The target was mouse WD repeat-containing protein 54 (Wdr54): MFRRERSIPLRSSAAALSNNLSVLQLPARDLTHFGVVHGPSAQLLSAAPEGVPLAQRQLHVKEGAGVSPPLITQVHWCVLPFRVLLVLTSHRGIQMYESDGSVMVYWHALDSGDASSVQAMFARGIAASVHFICVGTCSGRVLVFDIPAKGPNIVLSEELAGHQTPITDIATERAQGQDGVADMVTADDSGVLCVWRSGPEFTLLTRIPGFGVPCPSVQLWQGIVAAGYGNGQVRLYDASTGALHVQISAHARTISALDLAPEVGKLLSAAEDTFVHIWKLNRNPESGSIEVEHCHGECISDTQVCGARFCDPLGSSFAVTGYDLAEILRFGTV

The starting binder was a 119-residue nanobody: EVQLLESGGGEVQPGGSLRLSCAASGFTFSSYEISWYRQAPGKQREWVSTIRSGGSTNYAESVKGRFTISRDNAKNTLYLQMSSLRAEDTAVYYCAAYSDYWSLSYDYWGQGTLVTVKP

Co-folded model of the target and the binder:
Amino acid sequence: MFRRERSIPLRSSAAALSNNLSVLQLPARDLTHFGVVHGPSAQLLSAAPEGVPLAQRQLHVKEGAGVSPPLITQVHWCVLPFRVLLVLTSHRGIQMYESDGSVMVYWHALDSGDASSVQAMFARGIAASVHFICVGTCSGRVLVFDIPAKGPNIVLSEELAGHQTPITDIATERAQGQDGVADMVTADDSGVLCVWRSGPEFTLLTRIPGFGVPCPSVQLWQGIVAAGYGNGQVRLYDASTGALHVQISAHARTISALDLAPEVGKLLSAAEDTFVHIWKLNRNPESGSIEVEHCHGECISDTQVCGARFCDPLGSSFAVTGYDLAEILRFGTV
Amino acid sequence: EVQLLESGGGEVQPGGSLRLSCAASGFTFSSYEISWYRQAPGKQREWVSTIRSGGSTNYAESVKGRFTISRDNAKNTLYLQMSSLRAEDTAVYYCAAYSDYWSLSYDYWGQGTLVTVKP
């Protein structure tokens, strides 16, 4: 049973963006880092389980980098086998930082300065896949950066073509997989999903066609693609075949966040309908079919949810951001 | 030279008590957050308790109510008072320190002190 806990104050309210809460769980230190976007800035916070903010920092869109508005779309901690980088995407490009946000180690510009041919240049969608960081773009291309174990010698090594509309979200397999190989799902504004396998070159495994509705948020766990759609549906697909196994009318409005607690197979969905739901995912061991059980529903009064994340690998606590809300709401089990 | 040196470990009967100490030198102890960790044989290291530079404390659920962390900044020493000890508390206990909440790793670790709770 979840109950409301102490909120964490924000300097600026959360912007109305899907997936507008990023979390780095540090269970060995009993800490959680939070990232929340407001316009040209991202606020980083470090907090203990009691919700007392212990430290904060702000990041900003790089100055003088093109003609696009200096608006951030996402911030995300990319956990690689040998380092952790904090990645910030915006209408101007991609900024990568050391994990504490103190030092920018890489910059990739998307704004070429040619305003005549570009509608809204932006990056959106961030995930780590083995030693790669993958970032979506408004064209539907996914940029793959090869990340060295040390230093700033980051290289754009590949561009993935699988989408024709802006990338909304990227997620990497949350379950333990084979060493050196990780599957990844990408989603776009048309609801198309692509499943990729990392390697010397990324390989497209599965394409799942859209059905006329955007897919703002995705997760991948034990070969299950969980997709949250603009019509409030959660859909569960087999990642290897693309087959739809489960369709849930989970929310009355756009799903703005999905997250997963990988040690227990719990999926969190959150939406503009002011609800957060927690689901338990399983595969039937005999048939292999994907099954789902509803575990918890939480109404966040008068708050359009724009971000929601578990704060621990067991799914015992979660945090929520809402449009124009100047705090991170927190919920935990007794 | 920075050093963290744990002491006070030993064998104890179930339900007994021990007090662990961690003596620190070579840095400004009062500015650091200091934690106790423990590692049972064959297990991953787990967090036990933290005391922050401002004096606030926190505990893992498994030890809450039984263990008390404290610090003496004048003596540069961290303490862990353990009571109502159980067999599952058997582990090597480490102290660790860091000055920046953003860091992904502790700046300093001790070498550990063994606590054995007899079955």

The site on the target included a short helix (Pro27, Ala28, Arg29), strands bearing Asp30 and several hydrophobic residues, and loops bearing Glu50 and Asp100. Numbering runs sequentially along each chain, not by an antibody scheme. All structures and binding outcomes here were computed, and none was measured.

## Step 1: Positions 33, 56 and 58

E33D in CDR1, with S56R and N58Y in CDR2, left the binder's predicted stickiness as poor as before. Neither the starting design nor this variant could be placed reliably on the target, so there were no contacts to compare. The starting sequence remained the working design.

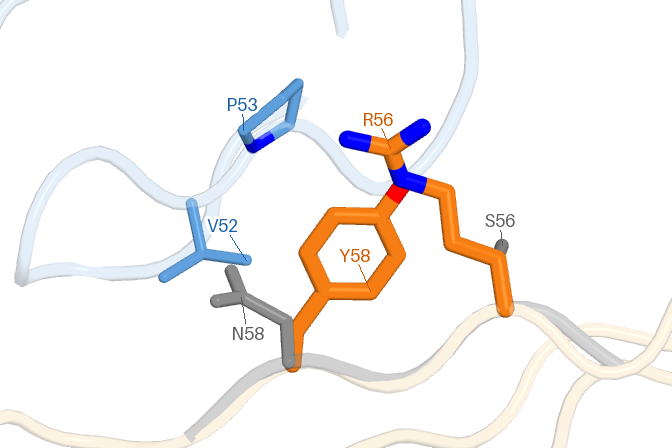
N58Y and S56R near target Val52 and Pro53, with old side chains gray, new ones orange and target residues blue. These views use one predicted model apiece and draw its polar contacts as dashes; some don't hold up in repeat predictions, and the text doesn't count them.

## Step 2: Proline in CDR3

The E33D, S56R and S99P mutant was expected to bind just as poorly as the working design. Proline can stiffen a loop, but no dependable binding mode emerged, and the edits were dropped.

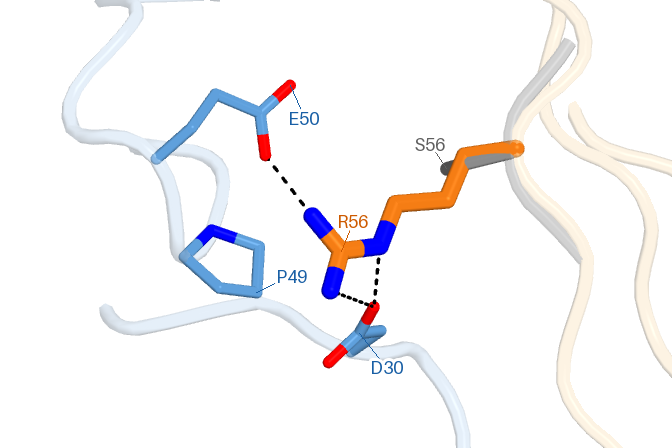
S56R with target Asp30, Pro49 and Glu50.

## Step 3: Two CDR3 edits

By the model's reckoning, the Y98E and S103V variant was as poor a binder as the working design. Trading a ring for an acid and a hydroxyl for a hydrophobic branch left its placement uncertain. Neither edit was kept.

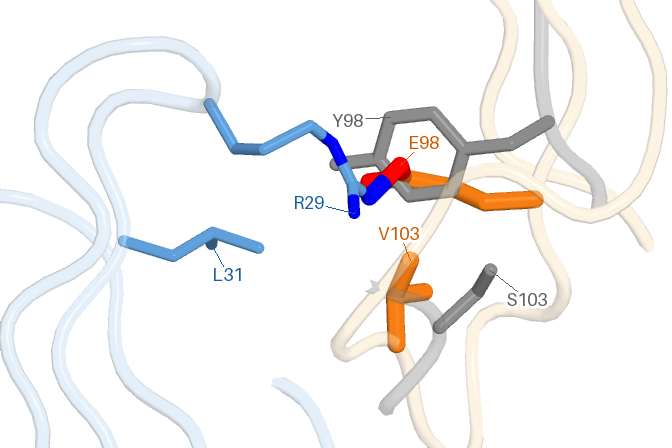
S103V and Y98E with target Arg29 and Leu31.

## Step 4: Positions 33 and 56

Carrying only E33D and S56R, the binder matched the working design's poor predicted binding. The shorter acid and added positive charge again produced no trustworthy interface and were set aside.

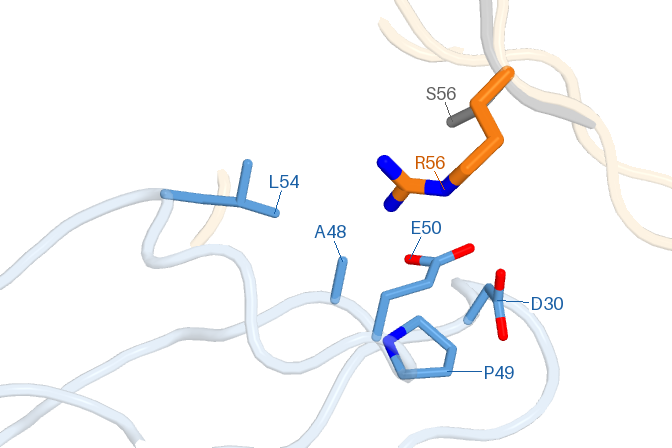
S56R with target residues including Asp30, Glu50 and Leu54.

## Step 5: Tyrosine at 56

Bearing E33D and S56Y, the binder was predicted to bind as weakly as before, still without a settled position. It nevertheless became the working design, so Asp33 and Tyr56 were carried forward with no evident gain.

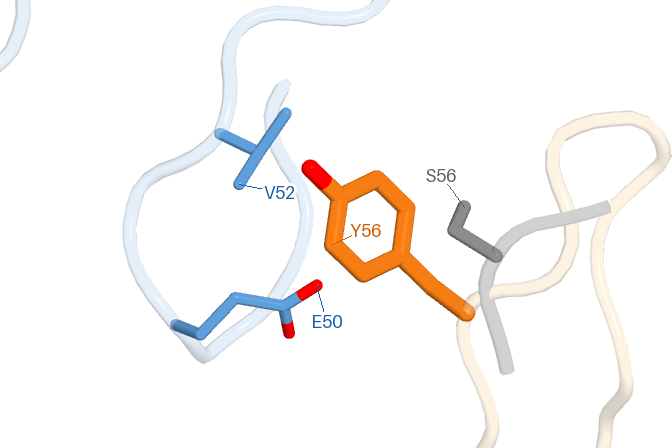
S56Y with target Glu50 and Val52.

## Step 6: Redistributing aromatics

R52Y, Y98Q, W102Q and Y106E made the binder no more or less sticky in the model. CDR2 gained a ring and CDR3 lost three, yet the complex remained undefined. The edits were discarded.

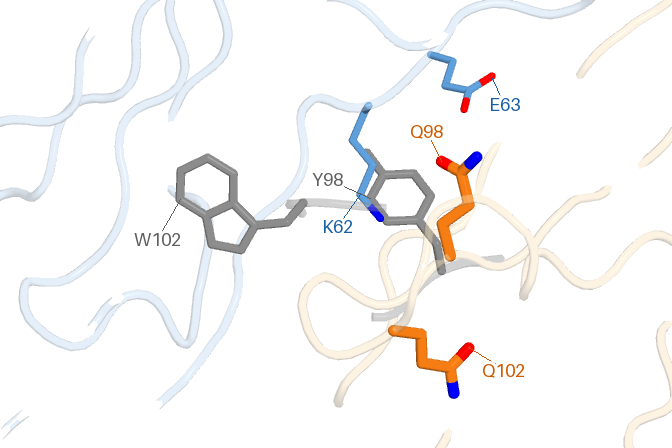
W102Q and Y98Q with target Lys62 and Glu63.

## Step 7: Smaller side chains

The Y56S and S105G mutant was expected to bind as poorly as the working design. Trimming CDR2 and CDR3 yielded no credible contacts, and neither edit was retained.

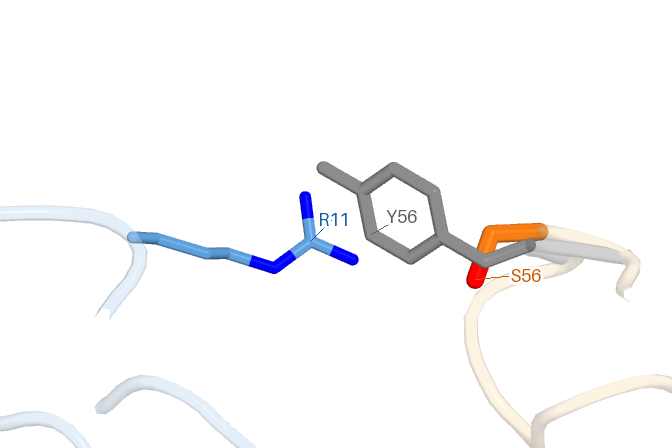
Y56S with target Arg11.

## Step 8: Two arginines

The model rated the Y56R and A97R variant an equally poor binder. Extra positive charge in CDR2 and at the base of CDR3 did not settle it on the target, so the working design stood.

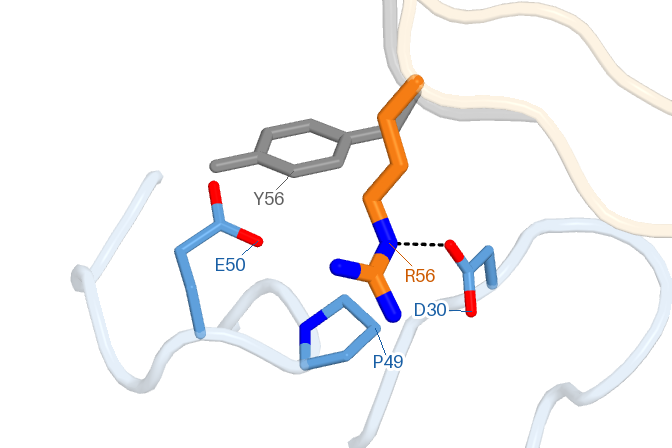
Y56R with target Asp30, Pro49 and Glu50.

## Step 9: Replacing two tyrosines

With Y32N in CDR1 and Y108H in CDR3, the binder roughly matched the working design in predicted binding. Placement was uncertain before and after, and both tyrosines stayed.

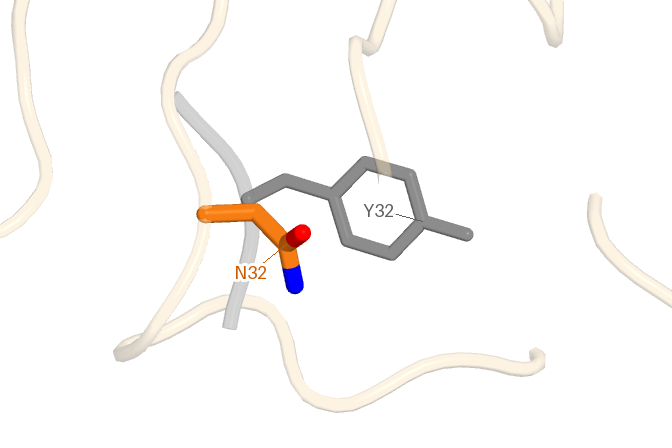
Y32N, with no target residue near enough to draw.

## Step 10: Positions 56, 101 and 102

Bearing Y56R, Y101Q and W102L, the binder showed the same poor computed binding, and the edits were dropped. Without a reliable interface, this tie said little about the value of the replaced rings.

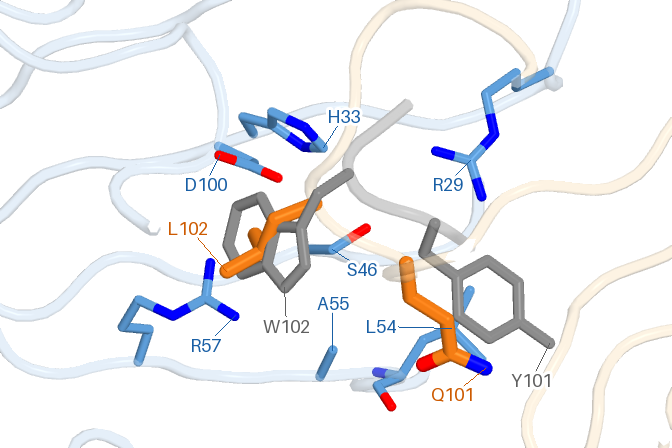
W102L and Y101Q with target residues including Arg29, His33 and Leu54.

## Step 11: Edits in all three loops

D33E, Y56H, A97R and Y106T rendered the binder far stickier in the prediction, and this became the working design. A defined interface now appeared. Binder Glu33 lay against target Arg29 and formed a salt bridge with it, while binder His56 rested on target Asp30 and hydrogen-bonded to it. Binder Arg97 and Thr106 made no lasting target contact.

Glutamate reaches farther than aspartate, and histidine can donate a hydrogen bond to a carboxylate, which plausibly suited these adjacent, opposite charges. No single edit could take the credit, however. Glu33 had been present at the start and Arg97 in step 8, so neither had been sufficient by itself.

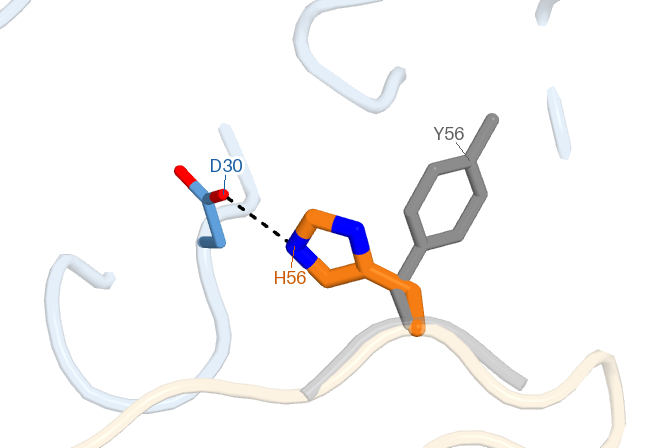
Y56H with target Asp30.

## Step 12: Valine at 108

The Y108V mutant was expected to bind about as avidly as the working design. Neither side chain at this CDR3 position steadily touched the target, which probably explained the indifference. The edit was not adopted in this step.

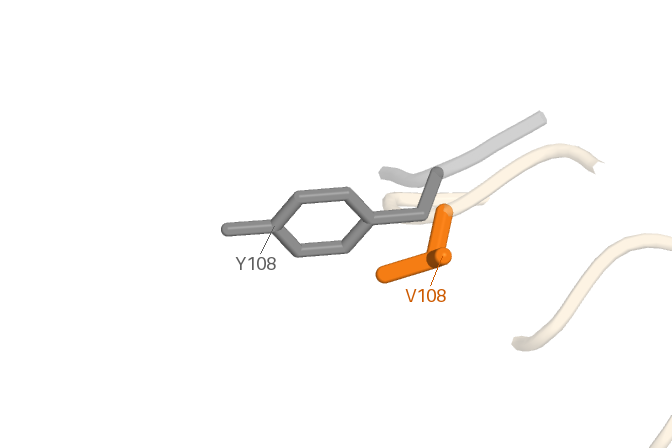
Y108V, with no target residue near enough to draw.

## Step 13: Positions 50, 106 and 108

By the model's reckoning, the T50H, T106M and Y108V variant was a slightly stronger binder, and it became the working design. In CDR2, Thr50 had only grazed target Ala28, whereas His50 packed against target Arg29. Binder positions 106 and 108 still made no steady contact, and binder Tyr101 lost its packing against target Ala55.

The flat histidine ring may have offered the arginine more surface than threonine could, although T50H was never tested alone.

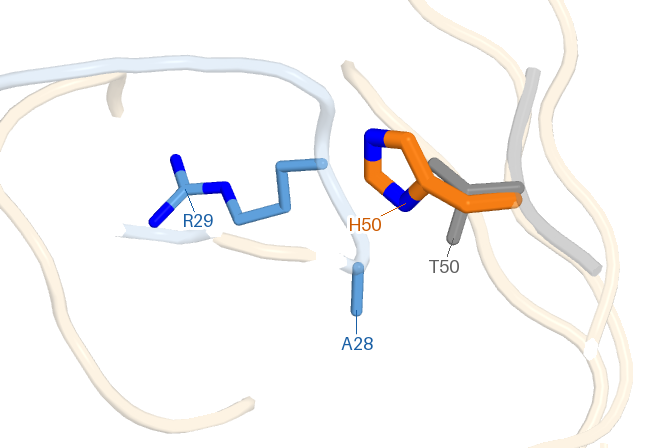
T50H with target Ala28 and Arg29.

## Step 14: Positions 50, 105 and 108

Carrying H50Y, S105E and V108H, the binder fell far short of the working design in predicted binding, and the edits were rejected. Where His50 had leaned on target Arg29, Tyr50 packed against and hydrogen-bonded to target Asp30. Binder His56 lost both its contacts with that aspartate, and binder Trp47 came off target Ala28.

New contacts did not compensate: binder Arg52, His56 and Asn58 met target Leu31, Glu50 and Asp30, respectively. Since binder positions 105 and 108 remained without steady contacts, the likeliest reading was that the bulkier tyrosine had rearranged the interface.

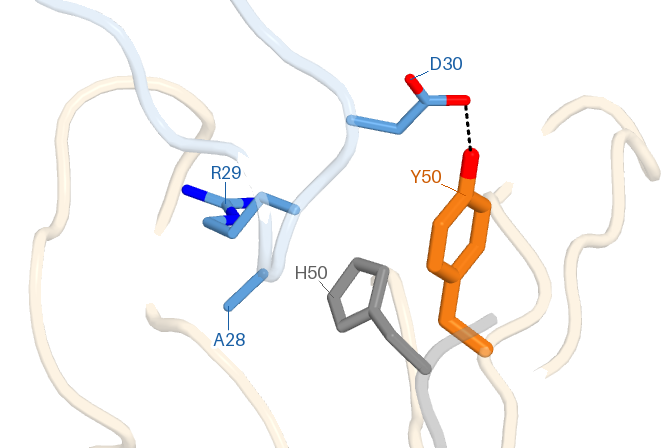
H50Y with target Ala28, Arg29 and Asp30.

## Step 15: CDR1 and CDR3

Bearing I34M, D100N, S103A and S105E, the binder was predicted to bind slightly more strongly, and all four edits entered the working design. Binder positions 100 and 103 kept their backbone hydrogen bonds to target Arg29, illustrating how main-chain contacts can survive side-chain changes. Positions 34 and 105 had no stable target contact before or after. The contacts did not explain the small gain.

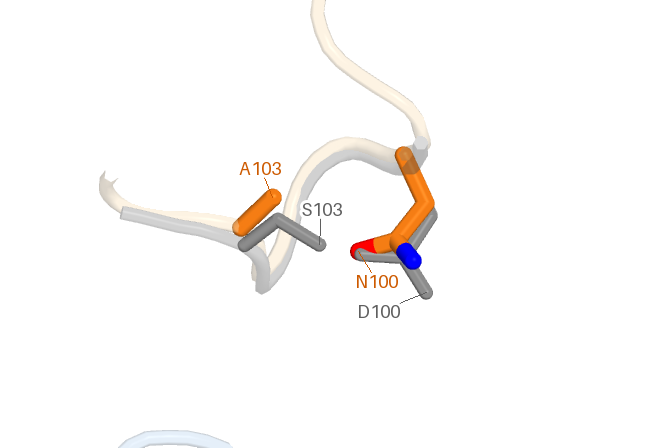
D100N and S103A, with no target residue near enough to draw.

## Step 16: Positions 50, 52 and 101

H50E, R52N and Y101F made the binder far less sticky in the model and were not kept. The variant could no longer be placed reliably. Previously, binder His50 had packed against target Arg29, and binder Arg52 had hydrogen-bonded to the backbone of target Arg29 and Asp30 while forming a salt bridge with target Glu50. Binder Tyr101 had made a backbone hydrogen bond to target Arg29 and rested on target Leu54.

Asparagine lacks arginine's reach and charge, and a new glutamate may have been repelled by the target's nearby acids. Both seemed likelier causes than the conservative Y101F, though the edits were not separated.

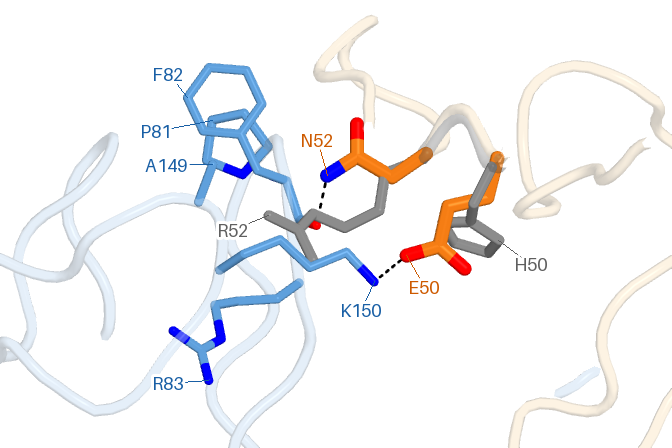
R52N and H50E, with the old binder overlaid on the new pose near target Pro81, Phe82 and Arg83.

## The resulting design

The best design overall came from step 15: EVQLLESGGGEVQPGGSLRLSCAASGFTFSSYEMSWYRQAPGKQREWVSHIRSGGHTNYAESVKGRFTISRDNAKNTLYLQMSSLRAEDTAVYYCARYSNYWALEMDVWGQGTLVTVKP

It differed from the start by I34M, T50H, S56H, A97R, D100N, S103A, S105E, Y106M and Y108V. Its predicted binding was far better, and its interface was modelled with confidence.

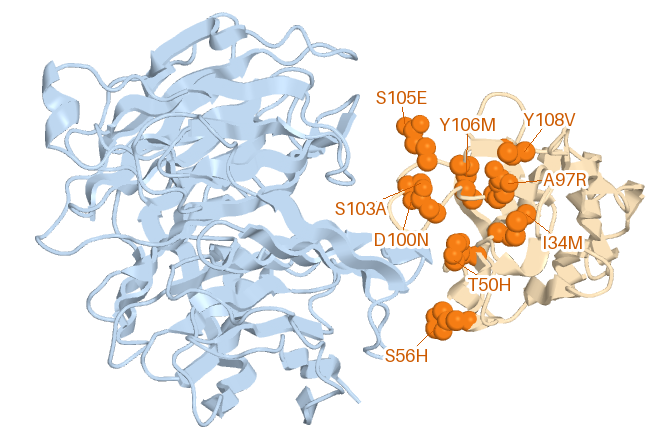
The final complex, with the target pale blue, the binder pale orange and side chains that differ from the start as orange spheres.

The predictions favored a binder that surrounded target Arg29: a glutamate at 33 for the salt bridge, rings at 50 and 98 for packing, and backbone hydrogen bonds from 100, 101 and 103. CDR2 supplied polar partners around it, with His56 for target Asp30, the long, positive Arg52 for target Glu50 and the backbone at Arg29 and Asp30, and Asn58 for the backbone of target Pro27 and Ala28.

Large hydrophobic side chains completed the modelled interface. Framework Trp47 covered target Ala28, binder Trp102 lay among target residues including His33, Leu44, Leu45 and Arg57, and binder Leu104 met target Leu24, Leu26, Val84 and Ser99. The case for these three rested on contacts alone, as no step isolated them.

The changes to avoid were those that crowded or stripped the CDR2 contacts: tyrosine at 50, or glutamate at 50 with the loss of Arg52, each belonged to a set of edits that sharply weakened predicted binding. Positions 34, 105, 106 and 108 made no steady target contact and appeared more forgiving, while the predictions favored keeping Glu33, His50, Arg52 and His56 together.